Target, dTDP-4-dehydrorhamnose 3,5-epimerase: MIDGVVLKVLTVHADDRGLLMEVIRDDEPVFKSVKQTTFTIALPGVIKAFHWHKRQWDVWFFSSGMAQVVLYDLREGSPTSGRTEVFYMGERRPAVLAIPPGVAHGYRVLGSAPATLLYHTTEHYDPADPDEERIAFDDPRIGFDWRTKNG

Starting design, a 94-residue minibinder: GELSLEELDRREREAEEAVVERLDDQEDRVIQMVARQYQALMEAAEEAGGEDAEAQAADLRRQQERVNAFIRAFYSAMRKADLRMVRAWFAARR

In silico complex, binder last:
């Protein structure tokens, strides 16, 4: 696993409210105290990649649909520098993903339904100094092939 | 000057109240943002019509409940973490 990345697969139980999702505790590795929460909807087949931050952590939860999530470690001093990791998250595999600064991240919406993402950040957006860097989704340094592989 | 124990107690309570108020307001804003987006999706599904409109609306309501449950759980954990930090700060100064 890329150094500092945390994935918590959530347990979903039936209860008196119908569907109970596992509680996130403040003493867990996936927990970050966040300053901003954003909710976004991405249409089927959409690719939103790649972004990275100098200071900001992201905490992601896909609440509906399914996404292929791709991470790439840009940090030259990291023991996992240059590693690519792929996660599959969403309604059929509920999970919370914490992404450290210097790790490039993106996703592709799978299947025929939109994906919804609850996107927490440990920094406020500052228009005078936005902590958001971009790398093309097909950049050869990362070298990720987003096309569906058949056979 | 140096603060009395009574003044430290008062400032600690004020800091704790500020944490809770700020996080309650932030949580409420996020829940309202989610509600507006799901309301727009439900209205679009009703306007499109068809036999599937009620099933789509029911599914959208289930999605919203799931999002809201996660938001509430996350902000509950944040209150605990931030309050712990405030309390530790004041404890170190007594």
């Amino acid at each position: 696993m890329i150094d500092g990345v945390v994935l918590k697969v959530l347990t979903v139980h039936a209860d008196d409210r119908g569907l109970l999702m596992e509680v996130i505790r403040d003493d867990e590795p996936v927990f970050k105290s966040v300053k901003q929460t954003t909710f976004t909807i991405a249409l089927p087949g959409v690719i939103k990649a790649f972004h990275w931050h100098k200071r900001q952590w992201d905490v992601w939860f896909f609440s509906s649909g399914m996404a292929q999530v791709v991470l790439y470690d840009l940090r030259e001093g990291s023991p996992t520098s240059g590693r690519t990791e792929v996660f599959y998250m969403g309604e059929r595999r509920p999970a919370v993903l914490a992404i450290p600064p210097g790790v490039a991240h993106g996703y592709r919406v799978l299947g025929s339904a939109p994906a919804t993402l609850l996107y927490h950040t440990t920094e406020h957006y500052d228009p005078a100094d936005p902590d958001e860097e971009r790398i093309a989704f097909d950049d050869p340094r990362i070298g990720f092939d987003w096309r569906t592989k058949n056979g | 000057g140096e603060l009395s124990l009574e003044e430290l107690d008062r400032r600690e309570r004020e800091a704790e109240e500020a944490v809770v108020e700020r996080l309650d307001d932030q949580e409420d804003r996020v829940i309202q943002m989610v509600a507006r987006q799901y309301q727009a999706l439900m209205e679009a599904a009703e306007e499109a019509g068809g036999e599937d409109a009620e099933a789509q609306a029911a599914d959208l309501r289930r999605q919203q409940e799931r999002v809201n449950a996660f938001i509430r759980a996350f902000y509950s954990a944040m209150r605990k973490a931030d309050l712990r930090m405030v309390r530790a700060w004041f404890a170190a100064r007594r």

The site lay across the target's β-strands and neighbouring loops. The strands offered a largely hydrophobic surface, including Phe39, Ile41, Val59, Phe61, Val96 and Leu118, while the loops mixed nonpolar residues such as Val23, Ile24 and Phe31 with the charged Arg25 and Asp26. The binder's first helix ran along target residues 35 to 41, and its second crossed the strands to reach the loops.

All structures and changes in binding described here came from computation, not experiment. Each round mutated the best design so far, called the parent sequence.

## Round 1: M33Q and F70A

Met33, on the binder's first helix, rested against the target's Thr38 and Phe39. Phe70, on the second helix, touched the target's Ile24, Phe61, Val96, Leu118 and His120. Together, the mutations were predicted to improve binding greatly, and both entered the parent sequence.

The new Gln33 hydrogen-bonded to the backbone of target Phe39, and the new Ala70 touched target Val23 and Phe61. Nearby, binder Phe74 exchanged its contacts with target Phe31 and Val34 for Val23 and Val96. Removing a bulky ring may have let the second helix settle better, although neither mutation could be credited separately.

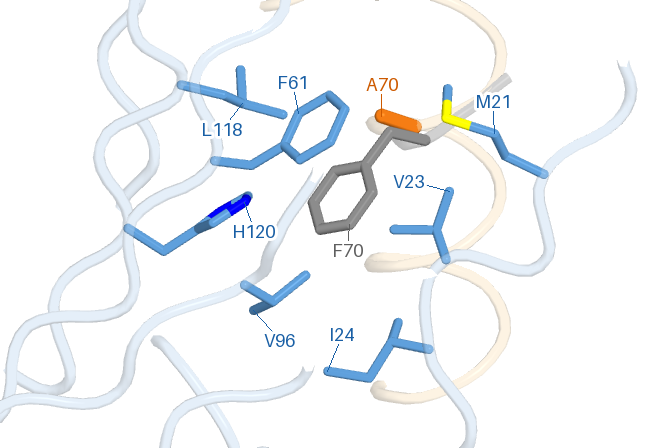
F70A, with the old side chain in gray, the new one in orange and target residues, including Val23, Ile24 and Phe61, in blue. In every panel, a dashed line is a polar contact in that particular model; some don't hold up in repeat predictions, and the text doesn't count them.

## Round 2: A77E

Ala77, on the binder's second helix, sat against the target's loop residues Arg25, Asp26 and Phe31. With glutamate there, predicted affinity fell sharply, and the parent sequence was retained.

The variant could not be placed reliably on the target. Glutamate was probably too large for the space, and its negative charge may also have been repelled by target Asp26.

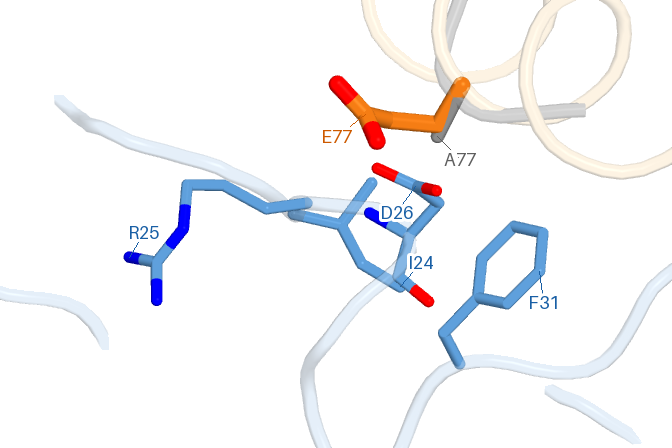
A77E, superimposed on the parent's pose, beside target Ile24, Arg25, Asp26 and Phe31.

## Round 3: L41M and A77V

Leu41, on the binder's first helix, touched target Ile41, while binder Ala77 faced target Arg25, Asp26 and Phe31. The double mutant was predicted to bind much more weakly and was set aside.

Methionine preserved the contact with target Ile41, and valine met target Ile24, Arg25 and Phe31. Elsewhere, binder Arg66 lost target Met21, and binder Ala73 and Phe74 lost target Val23. Valine branches close to the backbone and may have nudged the helix away from the loop, though a cost from L41M could not be excluded.

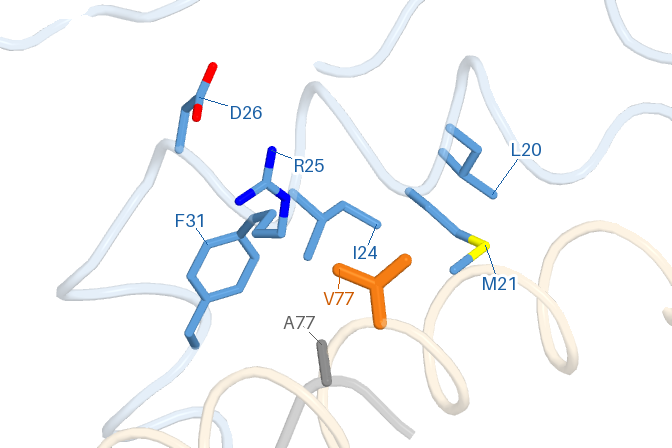
A77V among target residues including Ile24, Arg25, Asp26 and Phe31.

## Round 4: R84S

Arg84, on the binder's second helix, formed a salt bridge with target Asp26. Replacing it with serine was predicted to impair binding, so arginine stayed.

The short serine made no lasting contact with the target. Binder Lys80 took up a salt bridge with target Asp26, but this apparently did not make up for losing the long, positively charged arginine.

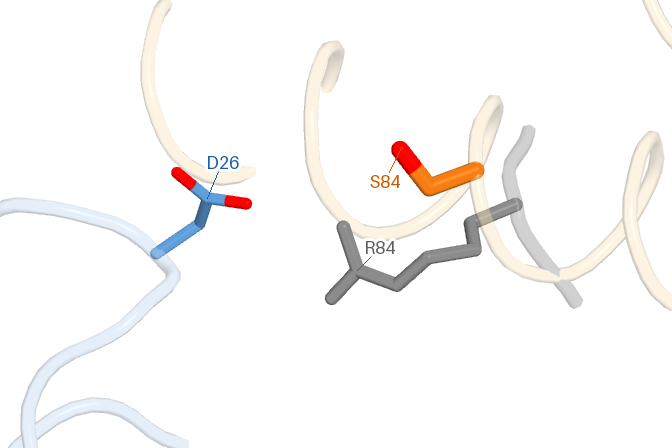
R84S shown with target Asp26.

## Round 5: R66F and A69M

On the binder's second helix, Arg66 touched target Met21 and formed a salt bridge with target Glu91, whereas Ala69 had no consistent partner. Predicted affinity rose, and both mutations were carried forward.

The new Phe66 lay against target Met21, Phe61 and Ser63, and the new Met69 just grazed target Met21 and Val23. Covering nonpolar surface can be worth more than an exposed salt bridge, which competes with water. That was a plausible explanation here, but the share due to each mutation remained unknown.

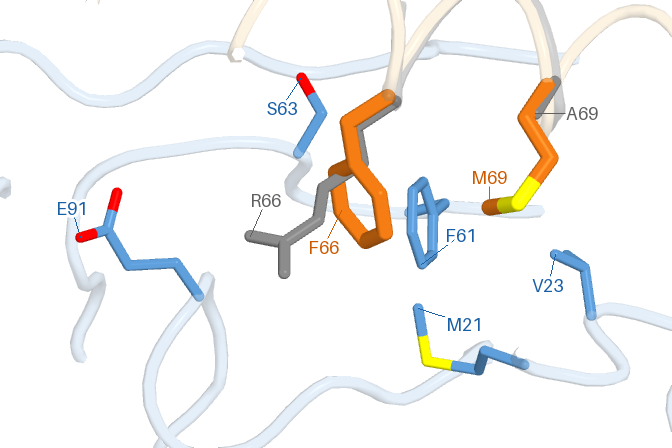
R66F and A69M with target Met21, Val23, Phe61, Ser63 and Glu91.

## Round 6: A77M

Binder Ala77 still nestled against target Arg25, Asp26 and Phe31. Methionine in its place was predicted to impair binding severely and was not adopted.

No dependable binding arrangement emerged. Because methionine is uncharged, flexible and comfortable in helices, this single mutation pointed to size as the likely problem at position 77.

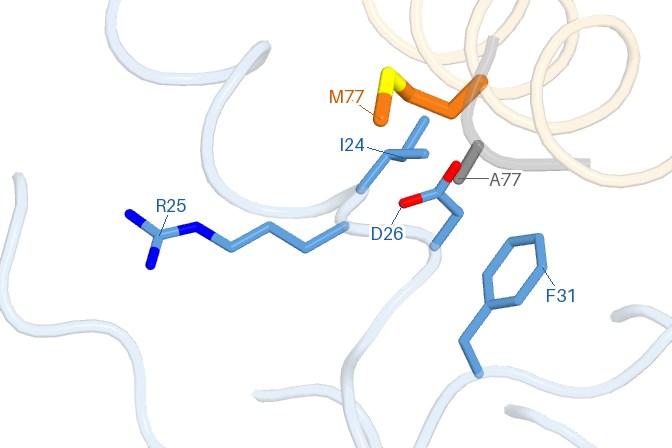
A77M next to target Ile24, Arg25, Asp26 and Phe31.

## Round 7: Q26S and A77R

Gln26, on the binder's first helix, hydrogen-bonded to the backbone of target Lys35, and binder Ala77 contacted target Arg25, Asp26 and Phe31. The pair brought a steep fall in predicted affinity, leaving the parent sequence unchanged.

The modelled complex was too uncertain for its contacts to be read. Arginine might have paired with target Asp26, but the outcome fitted the idea that larger residues lacked room here whatever their charge. Shortening binder Gln26 may have added to the loss.

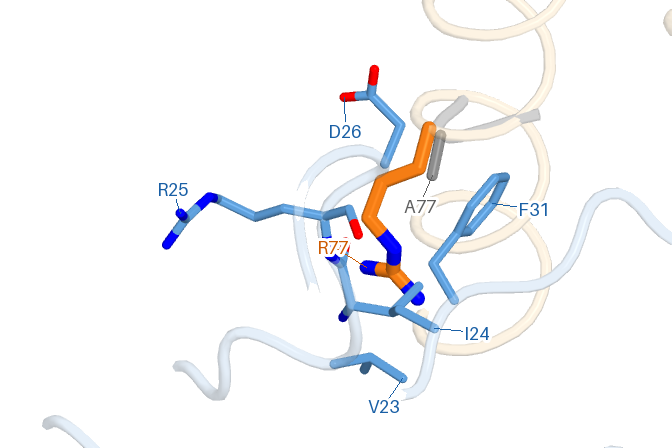
A77R, overlaid on the parent's pose, with target Val23, Ile24, Arg25, Asp26 and Phe31.

## Round 8: Q33E and Q37N

Gln33 and Gln37, a turn apart on the binder's first helix, each touched target Phe39 and hydrogen-bonded to its backbone; the latter also reached target Ile41. This variant was predicted to bind far more weakly, and both glutamines were kept.

Its position on the target was unresolved, so any explanation rested on chemistry. Glutamate adds a charge and lacks glutamine's hydrogen-bond donor, while asparagine keeps the amide but shortens its reach. Either change, or both, could have loosened the hold on the strand.

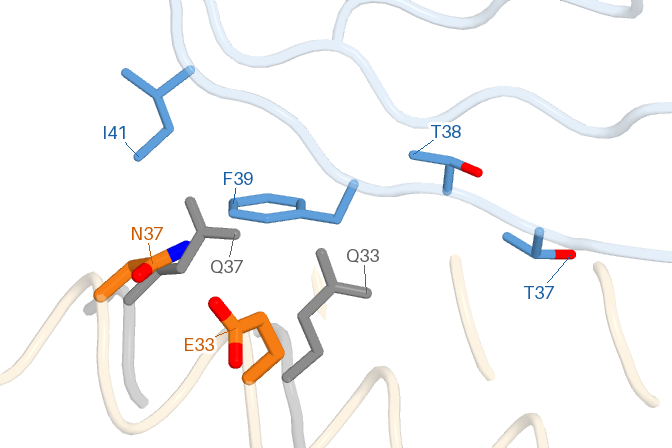
Q33E and Q37N alongside target Thr37, Thr38, Phe39 and Ile41.

## Round 9: K80R

Lys80, on the binder's second helix, leaned against target Asp26. Arginine left predicted affinity essentially unchanged, and the parent sequence kept lysine.

The new side chain formed a salt bridge with target Asp26. It may have added little because the position was already positive and binder Arg84 already paired with that aspartate.

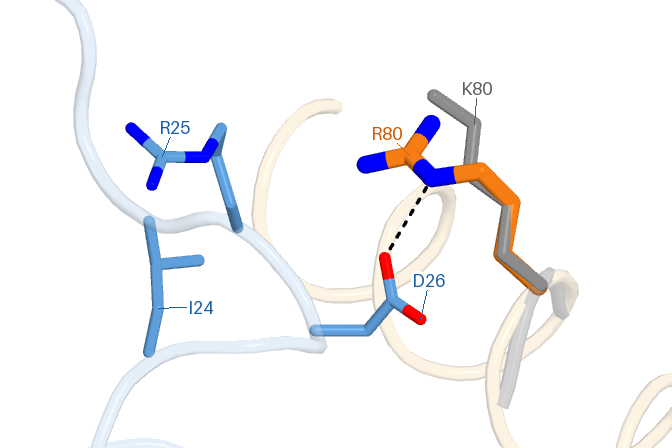
K80R near target Ile24, Arg25 and Asp26.

## Round 10: F74I

Phe74, on the binder's second helix, was surrounded by target Val23, Ile24, Val59, Phe61, Val96 and His120. Predicted affinity fell a long way with isoleucine, and the mutation was dropped.

Isoleucine retained target Val23, Ile24 and His120 but missed Val59, Phe61 and Val96 on the strands. Being hydrophobic was apparently not enough, as this pocket seemed to need the reach and breadth of the aromatic ring.

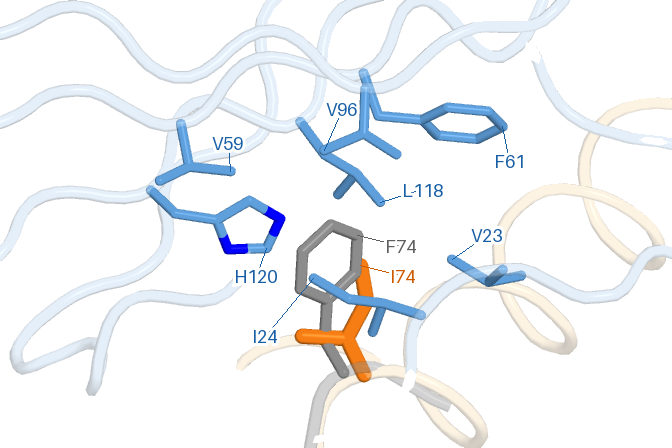
F74I amid target residues including Val23, Ile24, Val59, Phe61, Val96 and His120.

## Round 11: M69Q and F74V

Binder Met69 lightly brushed target Met21 and Val23, while binder Phe74 occupied the pocket between the target's strands and loop. These mutations were predicted to impair binding heavily, and neither was retained.

Glutamine made a hydrogen bond to the backbone of target Leu19, but valine reached only target Ile24 and His120. Given round 10, an underfilled pocket was the likeliest cause, although the effect of M69Q was not isolated.

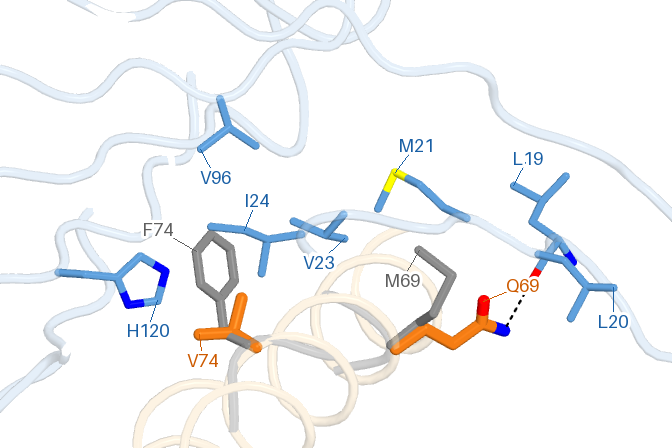
M69Q and F74V with target residues including Leu19, Met21, Val23, Ile24 and His120.

## Round 12: M78S

Met78, on the binder's second helix, lay against target Phe31 and Val34. The serine variant was predicted to bind more tightly and became the parent sequence.

Serine hydrogen-bonded to the backbone of target Val34, and binder Tyr75 gained contact with that same valine. A small polar residue may have allowed a closer fit to the loop. This apparently outweighed two changes at target Lys35: its backbone lost the hydrogen bond with binder Gln26, and the similarly charged binder Arg22 came close.

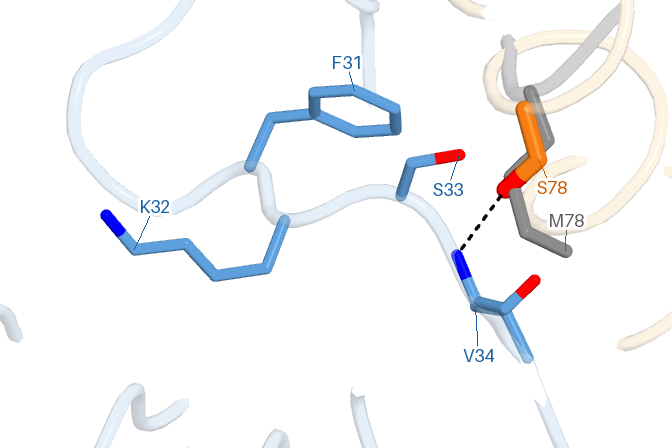
M78S beside target Phe31, Lys32, Ser33 and Val34.

## Round 13: V34L

The binder's own Val34, on its first helix, touched target Phe39. Leucine caused a large drop in predicted affinity, so valine remained.

The prediction gave no trustworthy placement, and thus no contacts to explain the loss. Leucine is only one carbon larger, but that extra length may have crowded the target's ring.

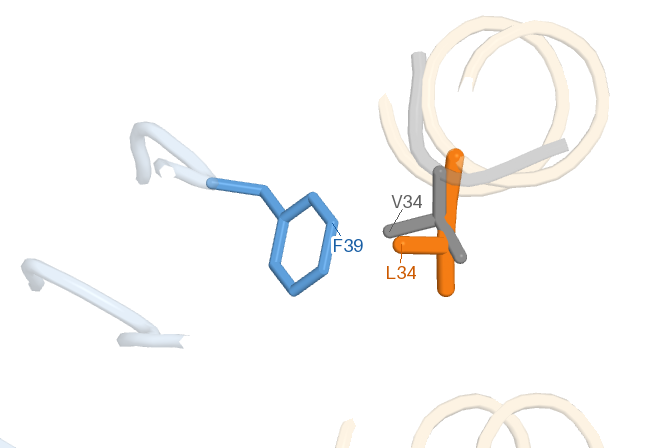
V34L, placed in the parent's pose, with target Phe39.

## Round 14: A70W

By this point, binder Ala70 touched only target Phe61. Tryptophan was predicted to impair binding, and the parent sequence stood.

The large ring reached target Leu10, Ile24, Phe61 and Val96. However, binder Phe74 shifted from target Val23 and Phe61 to Phe31 and Val34, and binder Val67 lost target Ser63. This partly recalled the starting design, with phenylalanine at position 70, and suggested that bulk there gained contacts at the expense of its neighbours' fit.

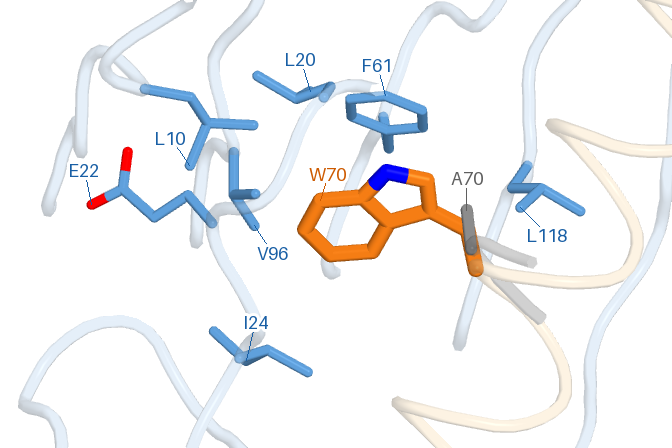
A70W among target residues including Leu10, Ile24, Phe61 and Val96.

## Round 15: Q63S

Gln63, on the binder's second helix, touched target Ser64 and hydrogen-bonded to it. The mutant was predicted to bind more weakly and was not carried forward.

The new serine found no stable partner, probably because it was too short to span the gap. Binder Val67 also lost its contact with the target's Ser63, while binder Phe74 gained one with target Val34.

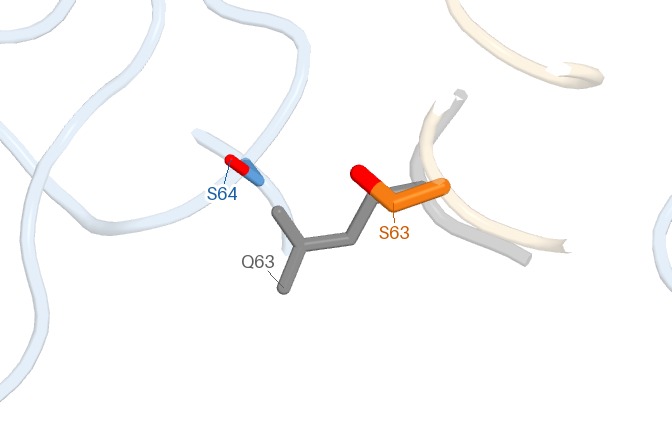
Q63S shown with target Ser64.

## Round 16: Q33H

Binder Gln33 rested on target Phe39 and hydrogen-bonded to its backbone. With histidine, the design was predicted to bind about as tightly as before, and glutamine stayed.

Histidine kept the contact with target Phe39 but not the hydrogen bond, and binder Gln37 lost touch with target Ile41. The bond from position 33 therefore seemed dispensable, perhaps because the ring's packing compensated.

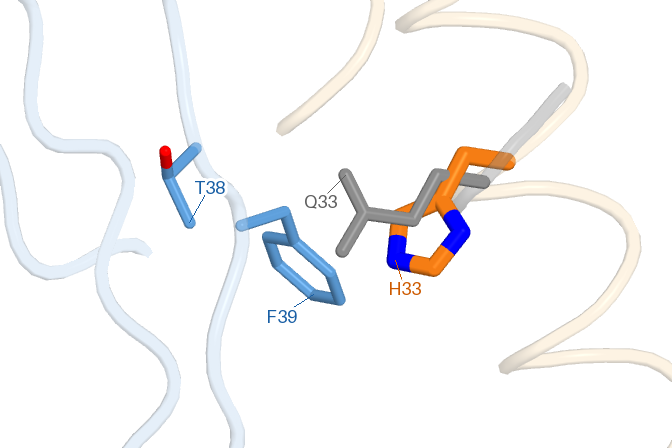
Q33H next to target Thr38 and Phe39.

## The resulting design

The best design overall was that of round 12, which carried M33Q, R66F, A69M, F70A and M78S. It had a confidently modelled interface and was predicted to bind far more tightly than the starting design.

Final sequence: GELSLEELDRREREAEEAVVERLDDQEDRVIQQVARQYQALMEAAEEAGGEDAEAQAADLRRQQEFVNMAIRAFYSASRKADLRMVRAWFAARR

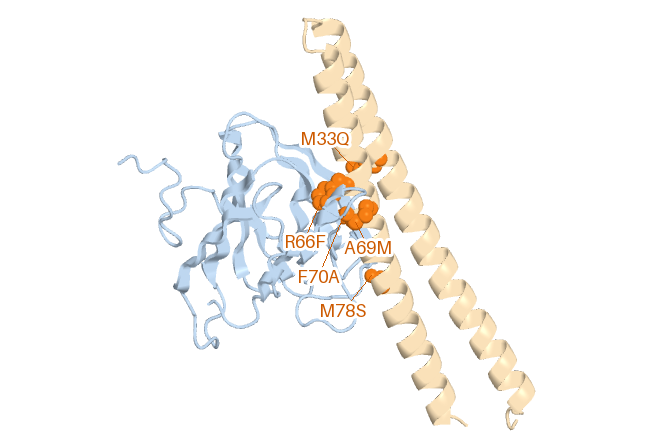
The whole final complex, with the target in pale blue, the binder in pale orange and side chains that differ from the start as orange spheres.

## What this target wanted from a binder

On the binder's second helix, the predictions favored an aromatic Phe74 filling the hydrophobic pocket, with small residues around it: alanine at 70 and 77, and at 78 a serine bonded to the target's backbone. Farther out, they favored the nonpolar Phe66 and Met69 as a pair, a Gln63 long enough to reach target Ser64, and a positive Arg84 opposite target Asp26. Lysine and arginine served about equally at position 80.

On the first helix, they favored a compact Val34 between Gln33 and Gln37, all against target Phe39, with histidine tolerated at 33.

The changes to avoid, as judged by predicted affinity, were enlarging binder Ala77 or Val34, replacing Phe74 with a smaller branched residue, and combining Q33E with Q37N. Tryptophan at 70 and serine at 63 or 84 carried smaller but clear predicted costs.